# Reading a minibinder's interface with a DUF1877 protein

The target is a bacterial DUF1877 domain-containing protein. Its binding site is built largely from loops, with contributions from strands and helices, and faces the first and third helices of an 82-residue minibinder.

Target sequence: MEMLCTLRSATEAQRVALLQAPEQLEDFVDDDEDFGDPKGSAFLELDIGEAWHGLQYLLTGTPWEGSPPLDFLVRGGEDVGDIPSEEGTARVFTPAQVQALATALQQVTQKTLRARYDASVMQAQDIYPGTWDEPESEVDLLEELLSYFEELQKFMAAVAKRREALLVHIG

Starting binder sequence: SKDLDLFFDIFYFIFVQGDELIEEYKDIKDLDIKREIIYDKLLKKGKDFLDEKAKELNLTEKEYDKFLKIVKRKVEDIVNGL

Here is the predicted structure of the unmutated complex.
């Protein structure tokens, strides 16, 4: 069993439609390009897999808390429906919130993230998926997280340039 | 929020307990029997965890029923992935 995080761009019309009709979330995430907005046919998507909890920890210094905007993987935005559910969590952020997210992510340095990385601490704080203190994986895991972080920076900048909203799904 | 925190606590608890049960019963060759044993044991562990959290957080009956469905779904996900 895996808990996976996907980020997807959405037009403002799609964000409003999802909040008004949360039961349509499955249709939206199943690549329904026409979901309530003829202009919403070309979305951007980033899958960060299981990296969401490690990134949450590196970005905020905590497993589950933090403050806006960098706690966005696990907090913030507006709930799509009565979440959590059997399908996981889904939250949407406005285009204005995406602008702030993109700016904040660009100000985070790899030096800061490397300084926060500590396999023993992350294992002790139950950071998912719980393999941080394995000797061989420790070397690969930090660079993997930094690679996802770079993709996240680029993704968020692209969504911000489009002046679009963001869907964060963990499930 | 309280609900998101509980969701992740349930997920992580069931994930860890599921891995332990899969290792414990790795020598069972009949997949149907293996799935049944692990389902029953993991569901009990998940319900017990939820019952403890329900007391700590003073969950309403409606909230409890919602999270019980989440527990069952995560247990099913593990069992069906065998």

All structures and effects described here are model predictions, untested by experiment. Each step makes one mutation in the parent sequence, meaning the best binder so far.

## The target's acidic loops

Binder D19, on helix 1, has no steady contact with the target. Does D19→K bring about stronger binding than that of the parent sequence?

Yes, much stronger binding is predicted, and K19 joins the parent sequence. The lysine forms a salt bridge with target D126, so the gain probably comes from offering a positive charge to an acidic loop. Elsewhere, binder S1, L4 and F11 gain contacts with target D79, R91 and W64, respectively.

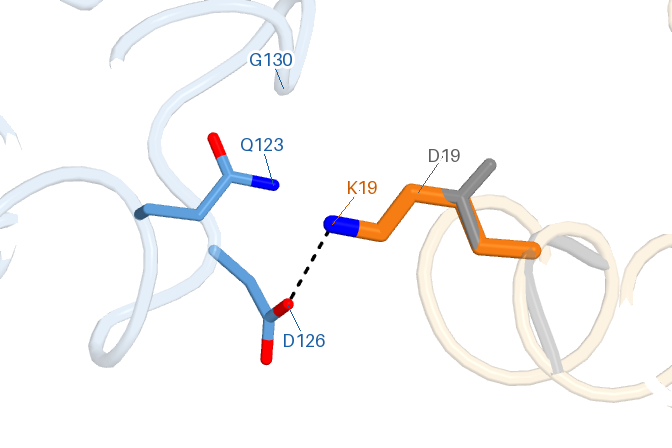
D19→K near target Q123, D126 and G130, with the old binder laid onto the new pose, the old side chain gray, the new one orange and target residues blue. Dashes in these pictures mark polar contacts in a single prediction; the text counts only contacts that most of the models share.

Binder F67, on helix 3, grazes target P84. Does F67→Y improve complementarity at the interface?

No, predicted binding worsens sharply, and F67 stays. Tyrosine rests against target P84, but binder S1, L4 and F11 lose their respective contacts with target D79, R91 and M1. Accommodating the added hydroxyl may shift the binder.

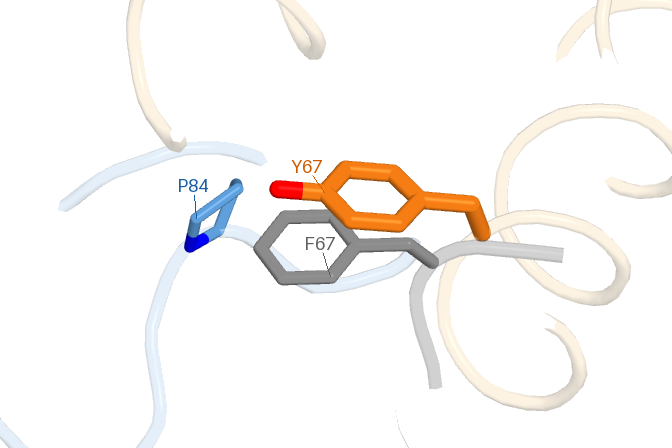
F67→Y beside target P84.

Binder S1, just ahead of helix 1, hydrogen-bonds to target D79. Does S1→D make this a better or a worse binder?

A far worse binder is predicted, so S1 stays. Aspartate only brushes target R75, while binder L4, F8 and F11 each lose a contact. Repulsion from target D79 plausibly replaces the hydrogen bond.

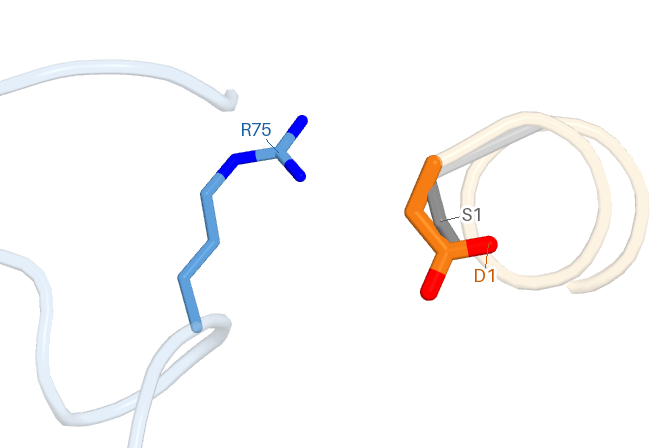
S1→D near target R75, with the old binder laid onto the new pose.

Binder K66, on helix 3, forms a salt bridge with target D82. Is the K66→Y variant expected to keep, gain or lose binding?

It is expected to lose a great deal, and K66 is retained. The tyrosine cannot be placed reliably, so its contacts are unknown, but losing the charge pair is a likely cost.

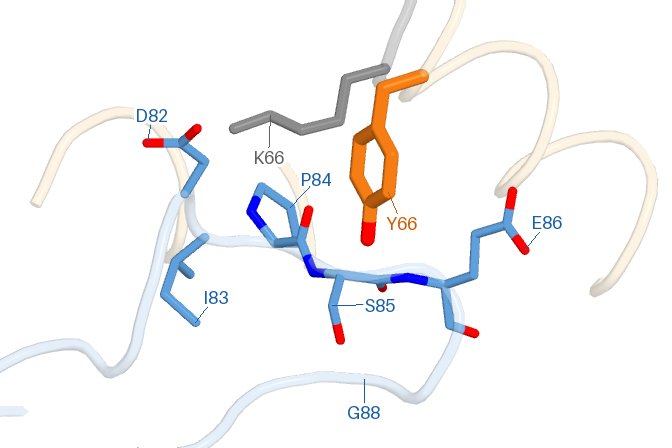
K66→Y beside the target loop containing D82, P84 and E86.

## The hydrophobic center and its rim

Binder F11, on helix 1, sits among target M1, M3, W52, W64 and Y128. Does F11→W bring about stronger binding?

No, modelled binding weakens greatly, and F11 stays. Tryptophan still meets target M3, W52 and Y128 but no longer M1 or W64. Binder S1, L4 and Y12 also lose contacts, although K66 gains a hydrogen bond to the backbone of target P84. The larger ring may be too bulky to settle here.

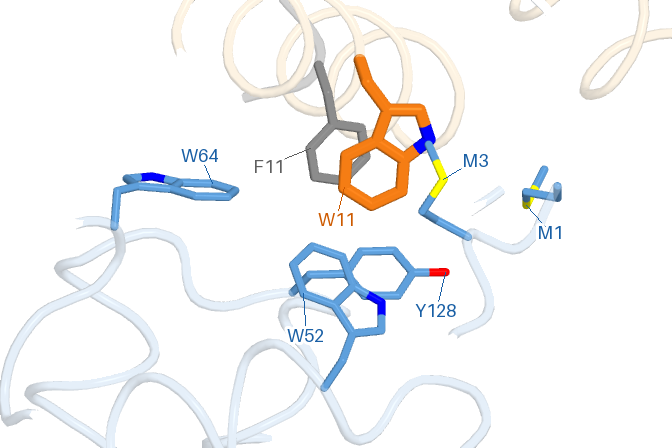
F11→W among target M1, M3, W52, W64 and Y128.

Binder K69, on helix 3, lightly touches target E86. Does K69→A improve the fit to the target?

No, predicted binding is about the same, and the parent sequence keeps K69. Alanine lies against target E86, and the result suggests that the lysine's charge and length add little.

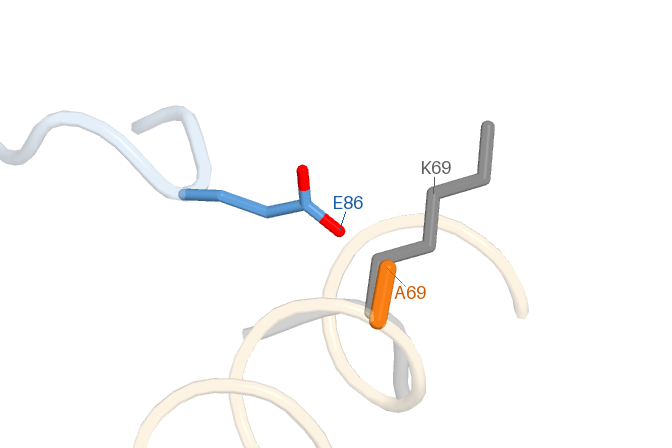
K69→A beside target E86.

Binder L4, early in helix 1, nestles against target T89 and R91. Would you expect a better or a worse binder from L4→A?

A much worse one is predicted, so L4 remains. Alanine makes only glancing contact with target D79 and P84. Its methyl group is probably too short to cover the strand surface that leucine reaches.

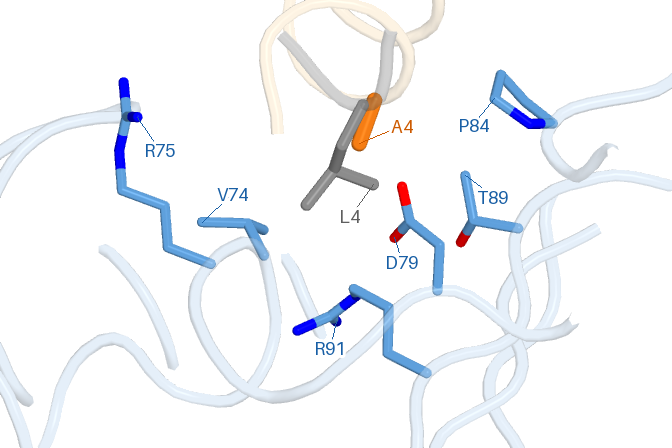
L4→A with target D79, P84, T89 and R91 among its neighbors.

Binder D77, on helix 3, lies against target M1. Is the D77→E variant likely to keep, gain or lose binding?

It is predicted to keep about the same binding, and the mutation is not carried forward. Glutamate retains the contact and adds a backbone-to-backbone hydrogen bond with target M1, which binder F15 now touches too. These additions bring no clear benefit, and either acidic side chain seems adequate.

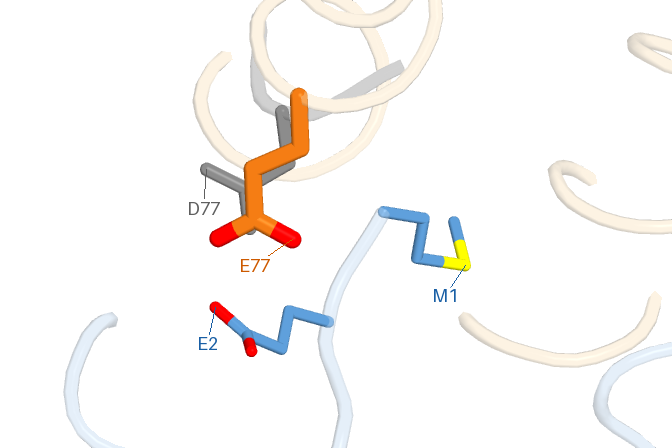
D77→E beside target M1 and E2.

## Along helix 1

Binder F15 covers target D126, Y128 and P129. Does F15→E bring about stronger binding than that of the parent sequence?

No, computed binding is far weaker, and F15 stays. No dependable pose emerges. A reasonable inference is that glutamate gives up nonpolar ring packing while bringing a negative charge near target D126.

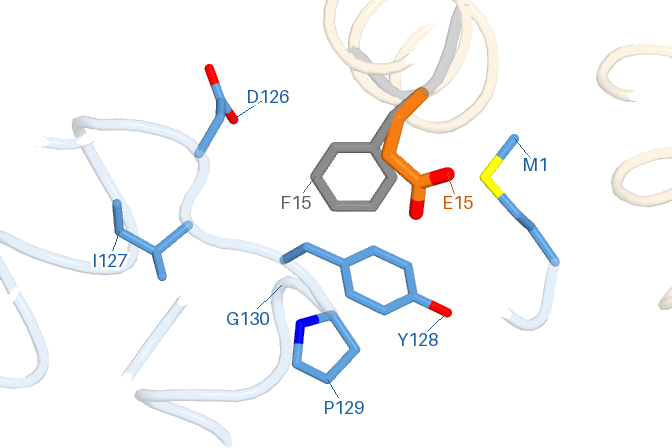
F15→E laid onto the parent's pose, near target D126, Y128 and P129.

Does F15→K, replacing the same ring over target D126, Y128 and P129 with a positive side chain, improve complementarity?

No, predicted binding worsens greatly, leaving the parent sequence unchanged. The lysine's placement is uncertain. Since both charges fare badly, the missing ring probably matters more than the sign of the charge.

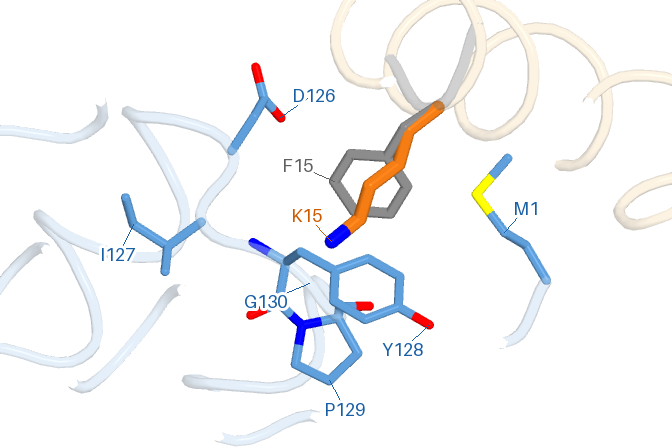
F15→K laid onto the parent's pose, near target D126, Y128 and P129.

Binder F7 fits against target M3, P84, G88 and T89. Does F7→I turn this into a better or a worse binder?

A far worse binder is predicted, and F7 is kept. There is no trustworthy pose to explain why. Isoleucine is also hydrophobic, which suggests that this pocket needs the reach or flat shape of the ring.

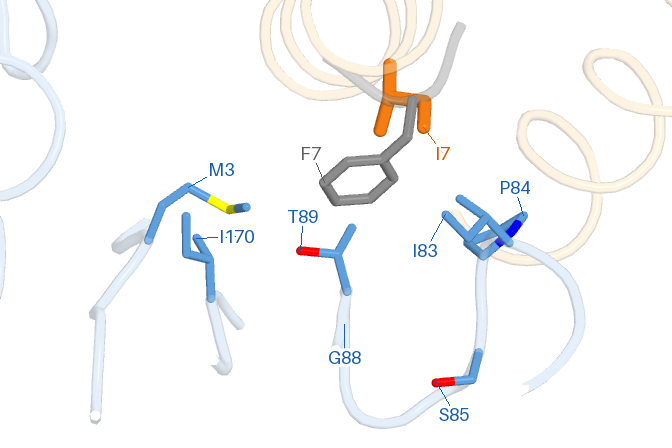
F7→I among target M3, P84, G88 and T89.

Binder K19 makes a salt bridge with target D126. Is the K19→R variant expected to keep, gain or lose binding?

A large loss is expected, so K19 stays. Arginine instead hydrogen-bonds to the backbones of target P129 and G130 and leans on G130. Binder S1 and Y12 lose their hydrogen bonds, and binder F15 parts from target D126. The longer side chain may favor different partners and pull the helix out of position, despite having the same charge.

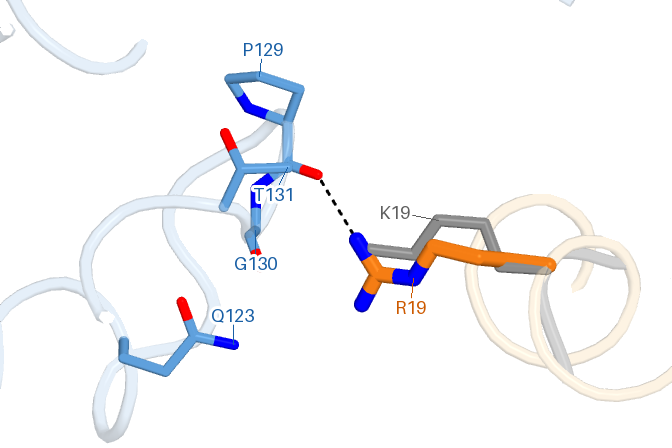
K19→R near target Q123, P129, G130 and T131, with the old binder laid onto the new pose.

Does F15→N, putting a neutral amide in place of the binder ring that covers target D126, Y128 and P129, strengthen binding?

No, predicted binding falls steeply, and F15 remains. The variant's contacts cannot be assigned with confidence. A small polar group presumably cannot replace the ring's broad nonpolar surface, even without a charge.

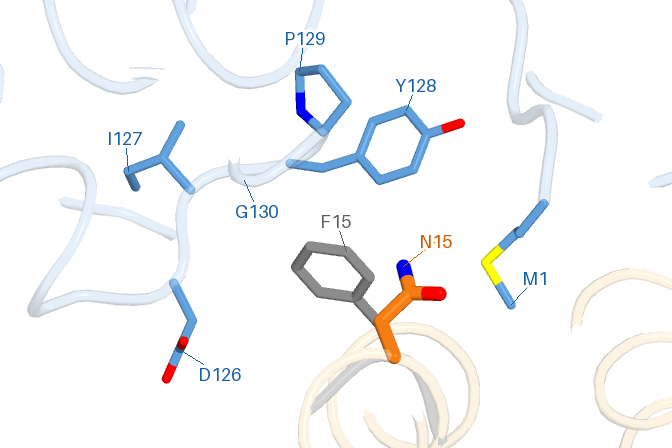
F15→N laid onto the parent's pose, near target D126, Y128 and P129.

F15→Y adds a hydroxyl to that binder ring over target D126, Y128 and P129. Does it improve complementarity?

No, modelled binding is much worse, so the parent sequence keeps F15. Tyrosine contacts target Y128 and P129 and hydrogen-bonds to the P129 backbone, but leaves D126. Binder Y12 gains contact with target Y128, while binder S1, L4 and F8 each lose a partner. Satisfying the hydroxyl may displace the helix, consistent with a preference for a wholly nonpolar ring here.

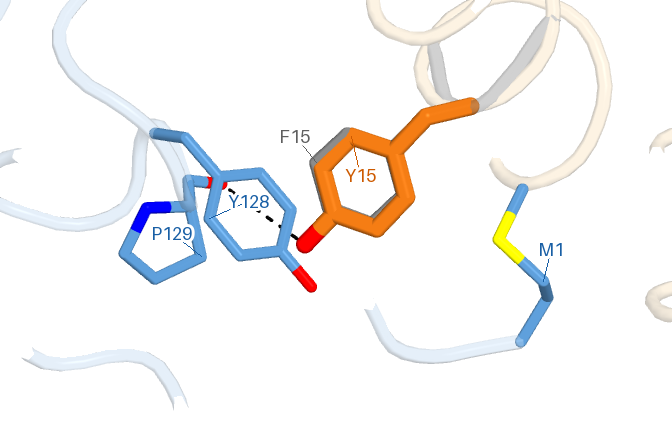
F15→Y near target M1, Y128 and P129, with the old binder laid onto the new pose.

## The target's amino terminus

Binder K74, on helix 3, rests against target M1. Does K74→F make a better or a worse binder?

A better binder is predicted, and F74 enters the parent sequence. Its ring contacts both target M1 and M3, whose flexible nonpolar side chains probably suit it better than they suit lysine. Binder F15 also reaches target M1. Binder K66 and R73 gain hydrogen bonds to the backbones of target P84 and E2, respectively, although R73 gives up its salt bridge with target E87.

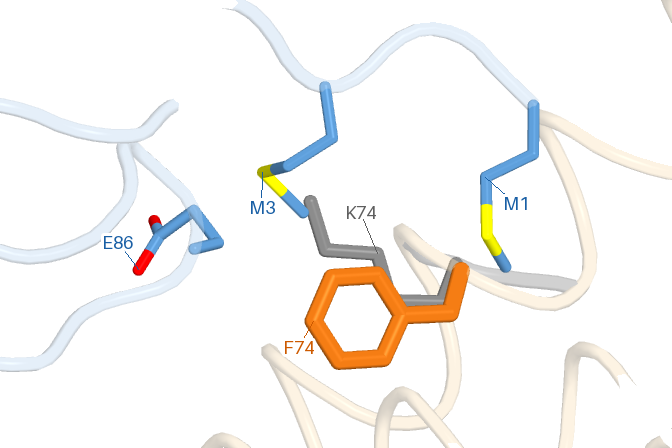
K74→F near target M1, M3 and E86.

## The whole interface

The best design overall carries D19→K/K74→F and is predicted to bind far better than the starting binder.

Final binder sequence: SKDLDLFFDIFYFIFVQGKELIEEYKDIKDLDIKREIIYDKLLKKGKDFLDEKAKELNLTEKEYDKFLKIVKRFVEDIVNGL

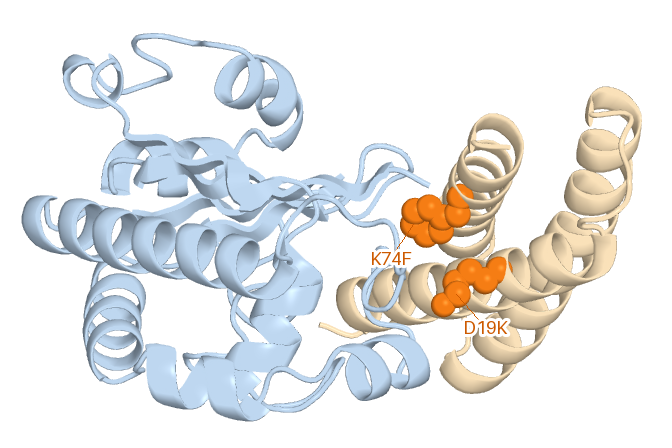
The final complex, with the target pale blue, the binder pale orange and the side chains introduced by D19→K/K74→F as orange spheres.

The predictions favor a closely fitted hydrophobic face on binder helix 1: leucine at position 4 against target T89 and R91, and phenylalanines at 7, 11 and 15 spanning the surface from target P84 to Y128 and P129. Binder F8 and Y12 also line this face, though neither is varied. At its ends, the preferred partners are binder S1 for target D79 and binder K19 for target D126.

On binder helix 3, the predictions favor lysine at 66 beside the acidic loop, phenylalanine at 67, and phenylalanine at 74 against the target's methionines. Position 69 tolerates alanine, and 77 accepts either acid.

The computed results argue against shrinking binder L4, enlarging F11, putting an acid at position 1, or putting polar or charged groups at 15. Even conservative-looking mutations deserve caution: isoleucine at 7, tyrosine at 15 or 67, and arginine at 19 all carry large predicted costs.